# Recognition of a DUF3703 domain by a helical minibinder

A binding site that mixes hydrocarbon with charge poses a double problem. A partner must fit the nonpolar surface closely enough to displace water, while compensating any polar group it buries. The target here, a DUF3703 domain-containing protein from Cyanobacteriota, presents such a site: a leucine-rich helical stretch and an adjoining loop, with arginines toward either end.

Target sequence: MKAMIRQHFESELARAKAATAEQDFEAAWTALQRAHLLGQRDAIAHTVAHWHMLTLAWQQRDFKEIRGQIMPTLLAFPLTLLLGPVRQLRGGKANSNSSENSSIPEDIQQLLEQ

Starting minibinder, 71 residues: SEAAEELIAWIFPEDQVRDALDEFDEAVERVKRLPDGARRRLFPRAYRPFKRFQRRILPIHARVRRRRARQ

This is the structural model for those sequences.
Amino acid sequence: MKAMIRQHFESELARAKAATAEQDFEAAWTALQRAHLLGQRDAIAHTVAHWHMLTLAWQQRDFKEIRGQIMPTLLAFPLTLLLGPVRQLRGGKANSNSSENSSIPEDIQQLLEQ
Amino acid sequence: SEAAEELIAWIFPEDQVRDALDEFDEAVERVKRLPDGARRRLFPRAYRPFKRFQRRILPIHARVRRRRARQ
Repeated sequence: MKAMIRQHFESELARAKAATAEQDFEAAWTALQRAHLLGQRDAIAHTVAHWHMLTLAWQQRDFKEIRGQIMPTLLAFPLTLLLGPVRQLRGGKANSNSSENSSIPEDIQQLLEQ
Repeated sequence: SEAAEELIAWIFPEDQVRDALDEFDEAVERVKRLPDGARRRLFPRAYRPFKRFQRRILPIHARVRRRRARQ
């Protein structure tokens, strides 16, 4: 993963942590989805992103989301190694409508195209 | 055991398993467009265990549904 993408990825994780501490879970999920978009083609970063999503779902007691994050968290590393070059970018939240996942923010799209 | 099957079915939801199987099939076609011949040869071998694993989850879901219907 390129250093600039890693810096933005880590910045989004920190933003998610800060938003969670303020109980702004909407902002926390937005930051984690941005981190997921940045990291989903790197096996380690992709796994880290799903782990944080699982943790946040647990903190919210959202058992539907917890269930939906288990498989991605367990399989993100090996599947990203295999599928990363050919995968369509996704927001990573298990329980969102598909229209919310179809819009990639312009700033993230520009970072990934570098 | 039946308890292990219930846990596996919970961890690996049927809809996610079916989506992953579809993604594996689509990935074979996209890999053909890659310029690297080594990746085109190695990709089917590397993903086959994961596809096989996912395929084995679906019968577990069927067995769990039948057990729940008897209760």

All structures and effects on binding described here are computed, not measured. Each candidate is compared with the parent sequence, the best design up to that point, and mutations always refer to the binder.

## 1. F24L/Y47R

F24 lies in the binder's second helix and Y47 in its third. Their original contacts are unknown because the starting design cannot be placed reliably on the target. The pair is predicted to strengthen binding greatly and enters the parent sequence. L24 rests against target L83, while R47 only grazes target L82. Leucine may fit this surface better than the larger phenylalanine, although neither mutation is tested alone.

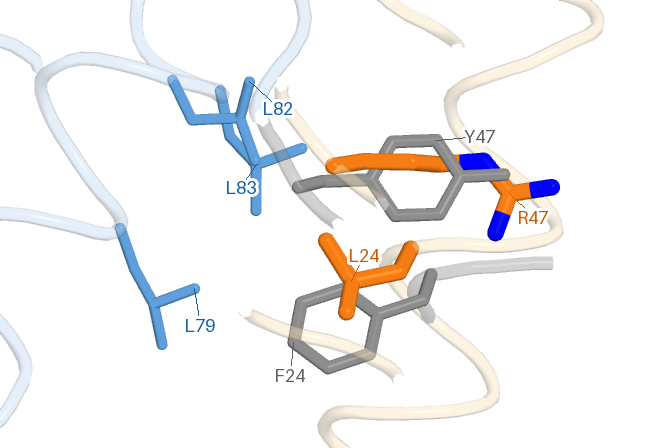
F24L/Y47R near target L79, L82 and L83, with old side chains in gray, new ones in orange and target residues in blue. In every panel, a dashed line is a polar contact in that particular model; a bond that most other predictions lack is treated as absent in the text.

## 2. R39Y/A46G

In helix 3, R39 lies against target P85 and A46 brushes target L82. Predicted affinity is far lower, and the parent sequence stands. No dependable binding mode remains. Tyrosine may be unable to follow the path of the flexible arginine, but its effect cannot be separated from that of glycine.

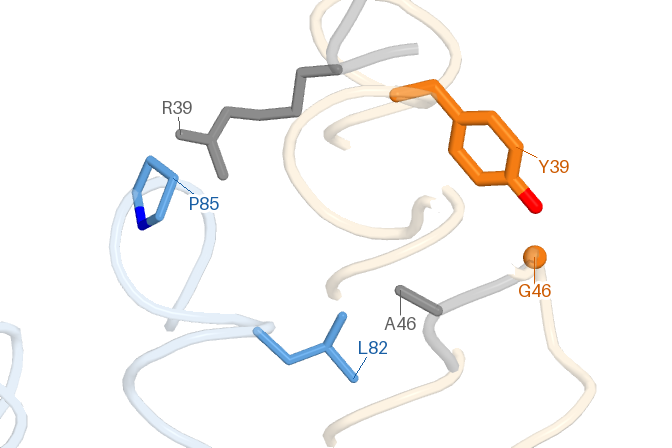
R39Y/A46G laid onto the parent's pose, with target L82 and P85.

## 3. Q16I/E23K

Both positions belong to helix 2. Q16 hydrogen-bonds to the backbone of target G68 and contacts target M71 and P72, while E23 touches target L83 and forms a salt bridge with target R87. The mutations are expected to hurt severely. The complex becomes uncertain, plausibly because isoleucine has no hydrogen-bonding side chain and lysine brings positive charge toward an arginine.

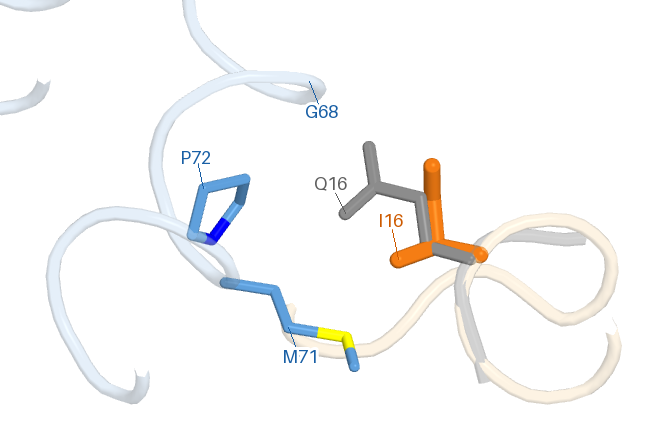
Q16I superimposed on the parent's pose, with target G68, M71 and P72.

## 4. E23A/R39T

This candidate shortens E23, the partner of target R87, and R39, the neighbor of target P85. It is predicted to weaken binding sharply, and no reliable arrangement emerges. Alanine cannot form the salt bridge and threonine may fall short of the proline, so either could loosen the hold on the target loop.

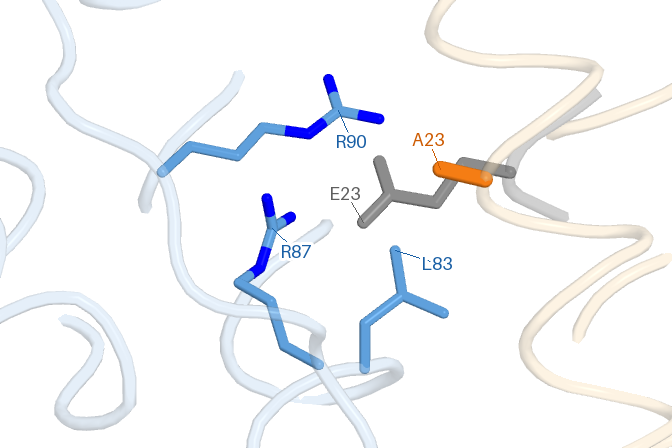
E23A with target L83, R87 and R90.

## 5. R39A/R47I

Two helix 3 arginines become nonpolar: R39, which meets target P85, and R47, which skims target L82. The change is predicted to be highly damaging. Without a settled pose, contacts cannot explain the result, though the loss of long, charged side chains may matter.

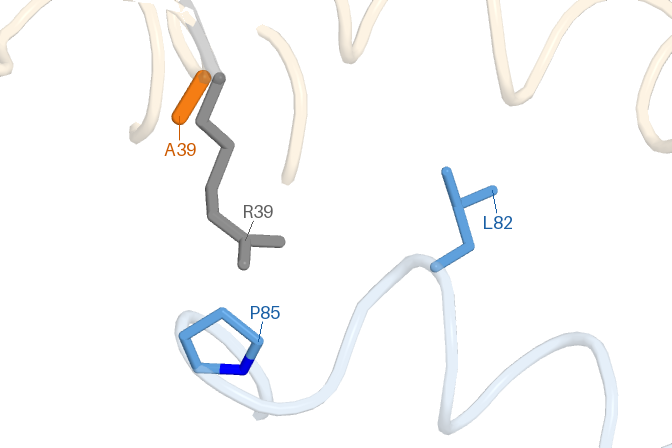
R39A laid onto the parent's pose, with target L82 and P85.

## 6. E23Q/F43V

E23 pairs with target R87, and the ring of F43 in helix 3 covers target L82 and L83. With both replaced, predicted affinity is much lower.

Q23 hydrogen-bonds to target R87 and touches target R90, and V43 still reaches both leucines. Binder R39 gains hydrogen bonds to the backbone of target L81 and L82, but binder F12, R30 and V31 lose their packing against target L75, Q88 and V86, respectively. A neutral amide and a smaller hydrophobe probably make poorer versions of the original interactions.

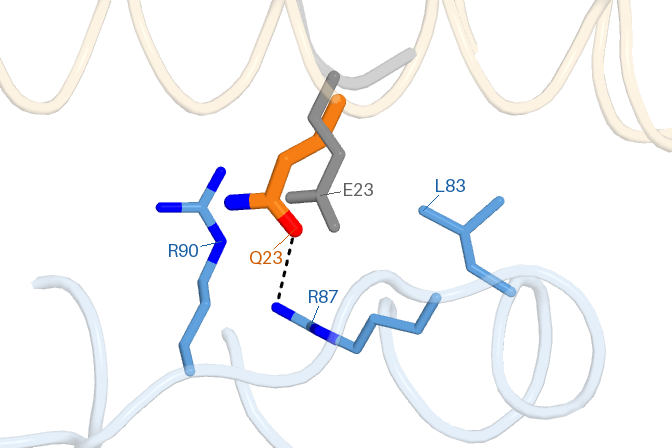
E23Q with target L83, R87 and R90.

## 7. E23W/R30W

Tryptophans replace the salt-bridging E23 and its helix 2 companion R30, which hydrogen-bonds to the backbone of target V86 and lies along target V86 and Q88. This is expected to hurt badly. The binder has no well-defined position, perhaps because bulky rings cannot reproduce these polar contacts with the loop.

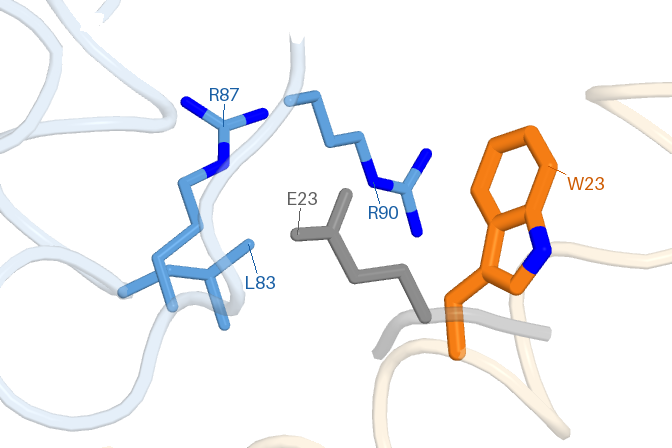
E23W placed on the parent's pose, with target L83, R87 and R90.

## 8. E23D/F43E

The acid facing target R87 loses a methylene group, and the ring over target L82 and L83 becomes an acid. Together the mutations are predicted to weaken binding greatly, leaving no trustworthy complex. Burying a carboxylate against leucines is likely costly, and aspartate may keep the charge without the necessary reach.

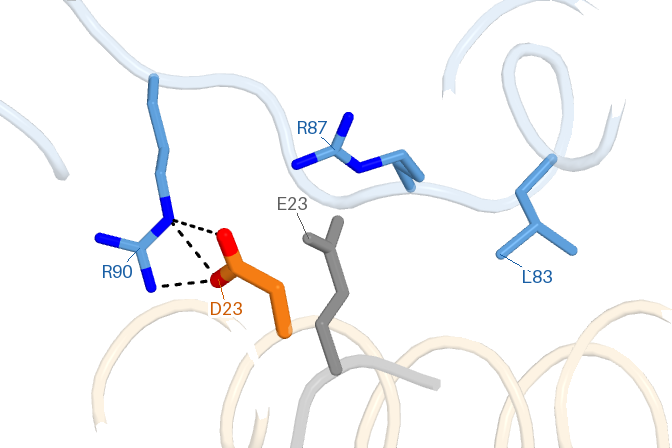
E23D with target L83, R87 and R90.

## 9. E23Q/A46V

Glutamine again replaces the glutamate opposite target R87, now alongside enlargement of A46, which has only a glancing contact with target L82. Predicted affinity is lower, though the drop is smaller than in candidate 6.

V46 sits against target L82, and Q23 again meets target R87 and R90. Binder D19 gains a salt bridge with target R90, and binder R39 engages target L81 and L82. However, binder F12, R30 and V31 lose the same contacts as in candidate 6. That recurrence suggests that E23Q shifts the interface, at a cost the new contacts do not repay.

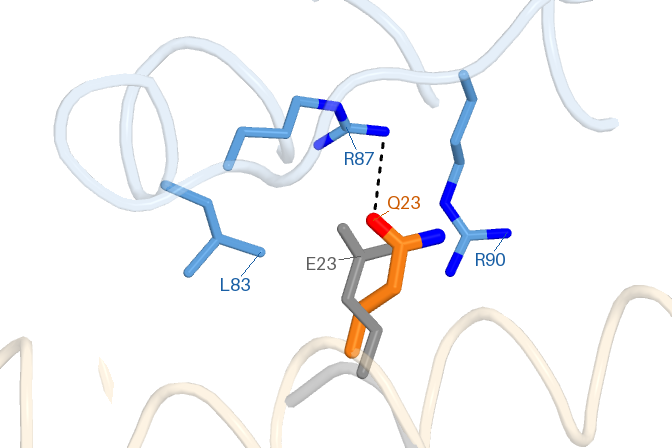
E23Q beside target L83, R87 and R90.

## 10. W10L/L24F

W10 in helix 1 lies against target R67 and I70, and its backbone hydrogen-bonds to that arginine. L24, touching target L83, reverts to phenylalanine. The combination is predicted to be very damaging, and the binding mode is unresolved. Position 24 may again prefer leucine, but losing the broad indole surface is an equally plausible cause.

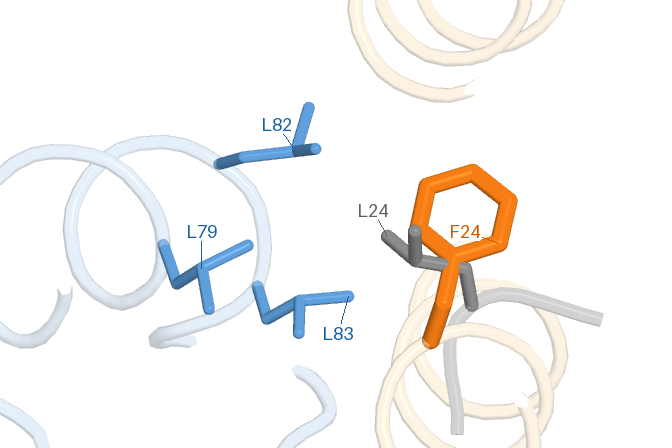
L24F laid onto the parent's pose, with target L79, L82 and L83.

## 11. L34S/A46G

L34, in the loop between binder helices 2 and 3, contacts target V86, while A46 just reaches target L82. A large loss of affinity is predicted. No convincing pose survives. Serine probably leaves the valine without adequate nonpolar cover, although the contribution of glycine is not isolated.

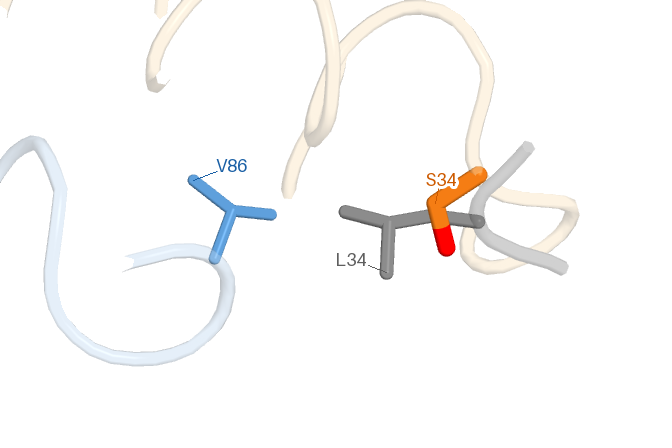
L34S superimposed on the parent's pose, with target V86.

## 12. F43Y/F50D

These helix 3 rings share the leucine-rich surface: F43 meets target L82 and L83, and F50 spans target P78, L79 and L82. Mutating them is expected to hurt.

D50 makes no lasting contact. Y43 hydrogen-bonds to the backbone of target L82 and trades target L83 for P85. Binder R30, L42 and R47 gain interactions, while binder L34 and R39 let go of the target loop. The likeliest cost is the replacement of a well-seated ring by a charge that prefers water.

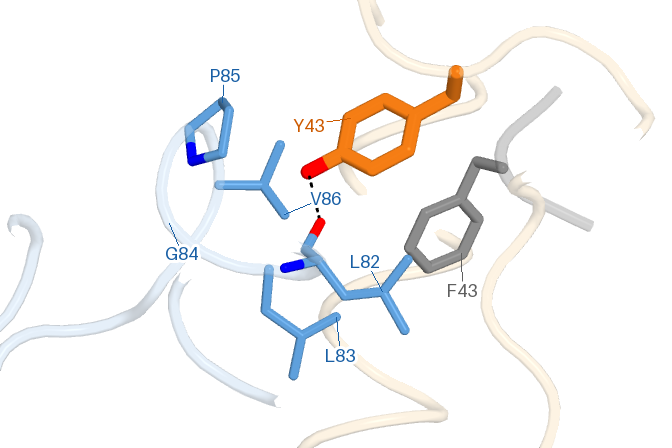
F43Y with target L82, L83, G84, P85 and V86.

## 13. A9Y/A27Y

The backbone of A9 in helix 1 hydrogen-bonds to target R67, and A27 in helix 2 lightly touches target L83 and V86. Tyrosines at both positions are predicted to weaken binding severely. The binder can no longer be placed with confidence, possibly because one or both sites lack room for a ring.

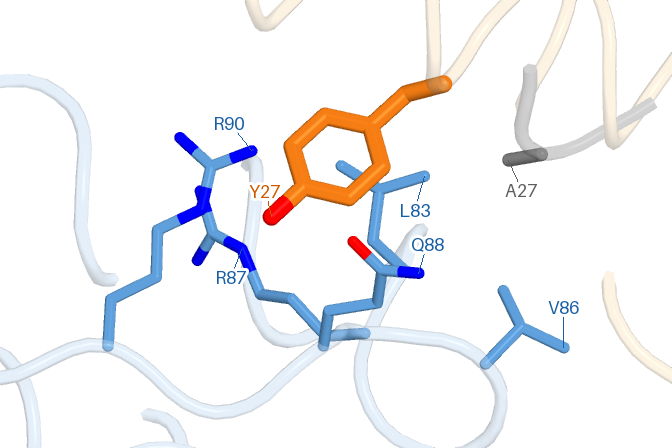
A27Y laid onto the parent's pose, with target L83, V86, R87, Q88 and R90.

## 14. W10Y/E23V

A smaller aromatic replaces W10 beside target R67 and I70, and valine replaces E23 beside target L83 and R87. Predicted affinity is far lower, with no reliable geometry to inspect. Loss of the salt bridge would fit the other E23 variants, though reduced packing at position 10 may contribute.

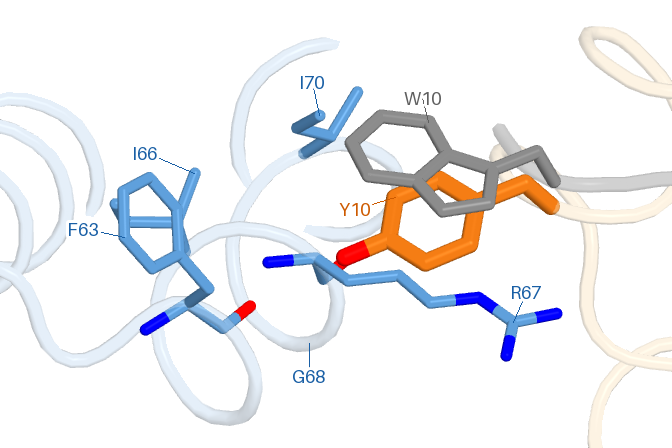
W10Y placed on the parent's pose, with target F63, I66, R67, G68 and I70.

## 15. A46G/Q54F

Both helix 3 residues make only marginal contact, A46 with target L82 and Q54 with target M71, L75 and L79. The pair is predicted to be highly advantageous and joins the parent sequence.

F54 now nestles against target M71, L75 and L79. G46 remains marginal, and binder Q16 loses its packing against target G68. The gain probably comes from an aromatic ring covering a nonpolar patch that glutamine served poorly, though Q54F is not tested alone. Glycine 46 is acceptable in this setting, which points suspicion toward its partner mutations in candidates 2 and 11.

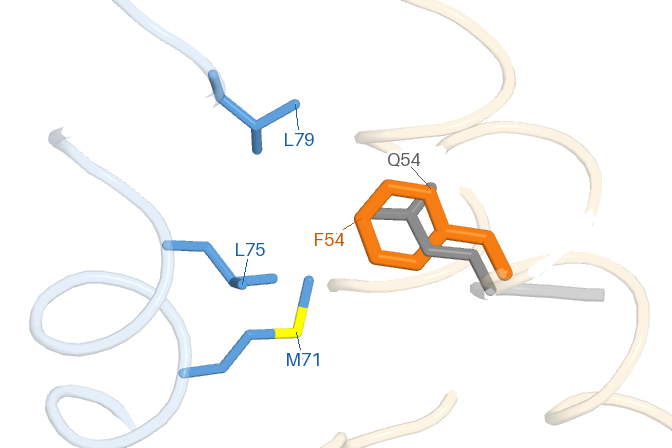
Q54F with target M71, L75 and L79.

## 16. L34K/F43I

In the new parent sequence, L34 contacts target P85 and V86, and F43 covers target L82 and L83. The mutations are predicted to weaken binding and are not kept.

K34 has no persistent contact, and I43 moves to target V86. Binder R39 gains hydrogen bonds to the backbone of target L81 and L82, but binder V31 loses target V86 and binder F54 loses target L79. Thinner hydrophobic coverage seems to outweigh the added polar bonds.

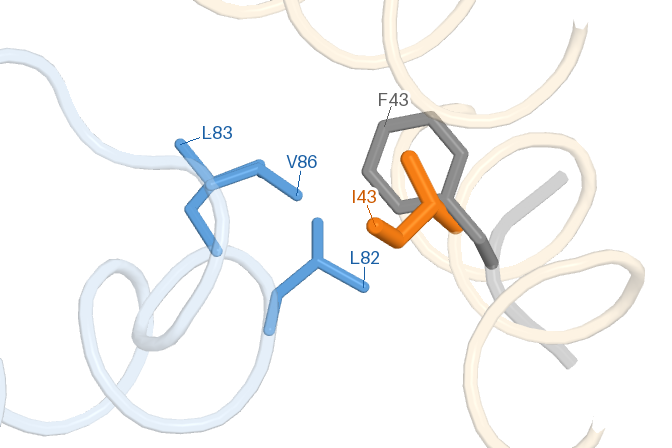
F43I with target L82, L83 and V86.

## The preferred design and the demands of the site

Candidate 15 is the best overall. It carries F24L/A46G/Y47R/Q54F, has a confidently modelled interface, and is predicted to bind far more strongly than the start.

Final sequence: SEAAEELIAWIFPEDQVRDALDELDEAVERVKRLPDGARRRLFPRGRRPFKRFFRRILPIHARVRRRRARQ

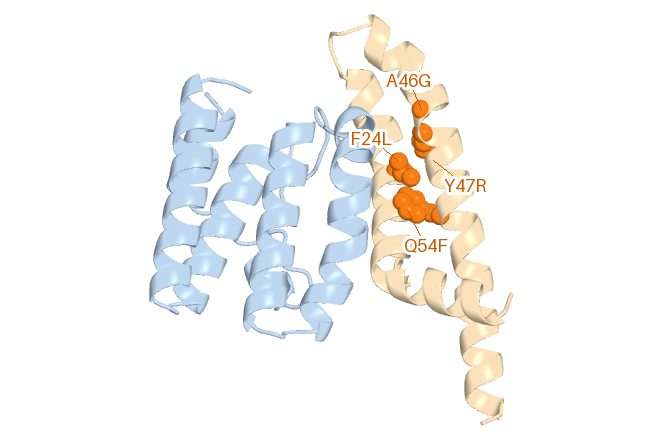
The whole final complex, with the target in pale blue, the binder in pale orange and side chains that differ from the start as orange spheres.

The predictions favor continuous nonpolar coverage. Binder F43, F50 and F54 form an aromatic strip over target M71, L75, P78, L79, L82 and L83. Binder F12, P13 and V17 gather around target M71, binder L24 meets target L83, and binder V31 and L34 cover target V86.

Specific polar contacts frame this core. The backbones of binder A9 and W10 engage target R67, with the indole against target R67 and I70. Binder Q16 and R30 hydrogen-bond to the target backbone at G68 and V86, binder E23 pairs with target R87, and the long side chain of binder R39 reaches target P85.

Because the mutations come in pairs, individual preferences remain inferences. Still, every candidate that replaces E23, R39 or F43 has lower predicted affinity. The predictions also disfavor polar or charged side chains at binder positions 34, 43 and 50, smaller residues at 10, and bulky rings at 9 and 27 together. They favor keeping the salt bridge and filling the hydrophobic surface over adding hydrogen bonds at the expense of packing.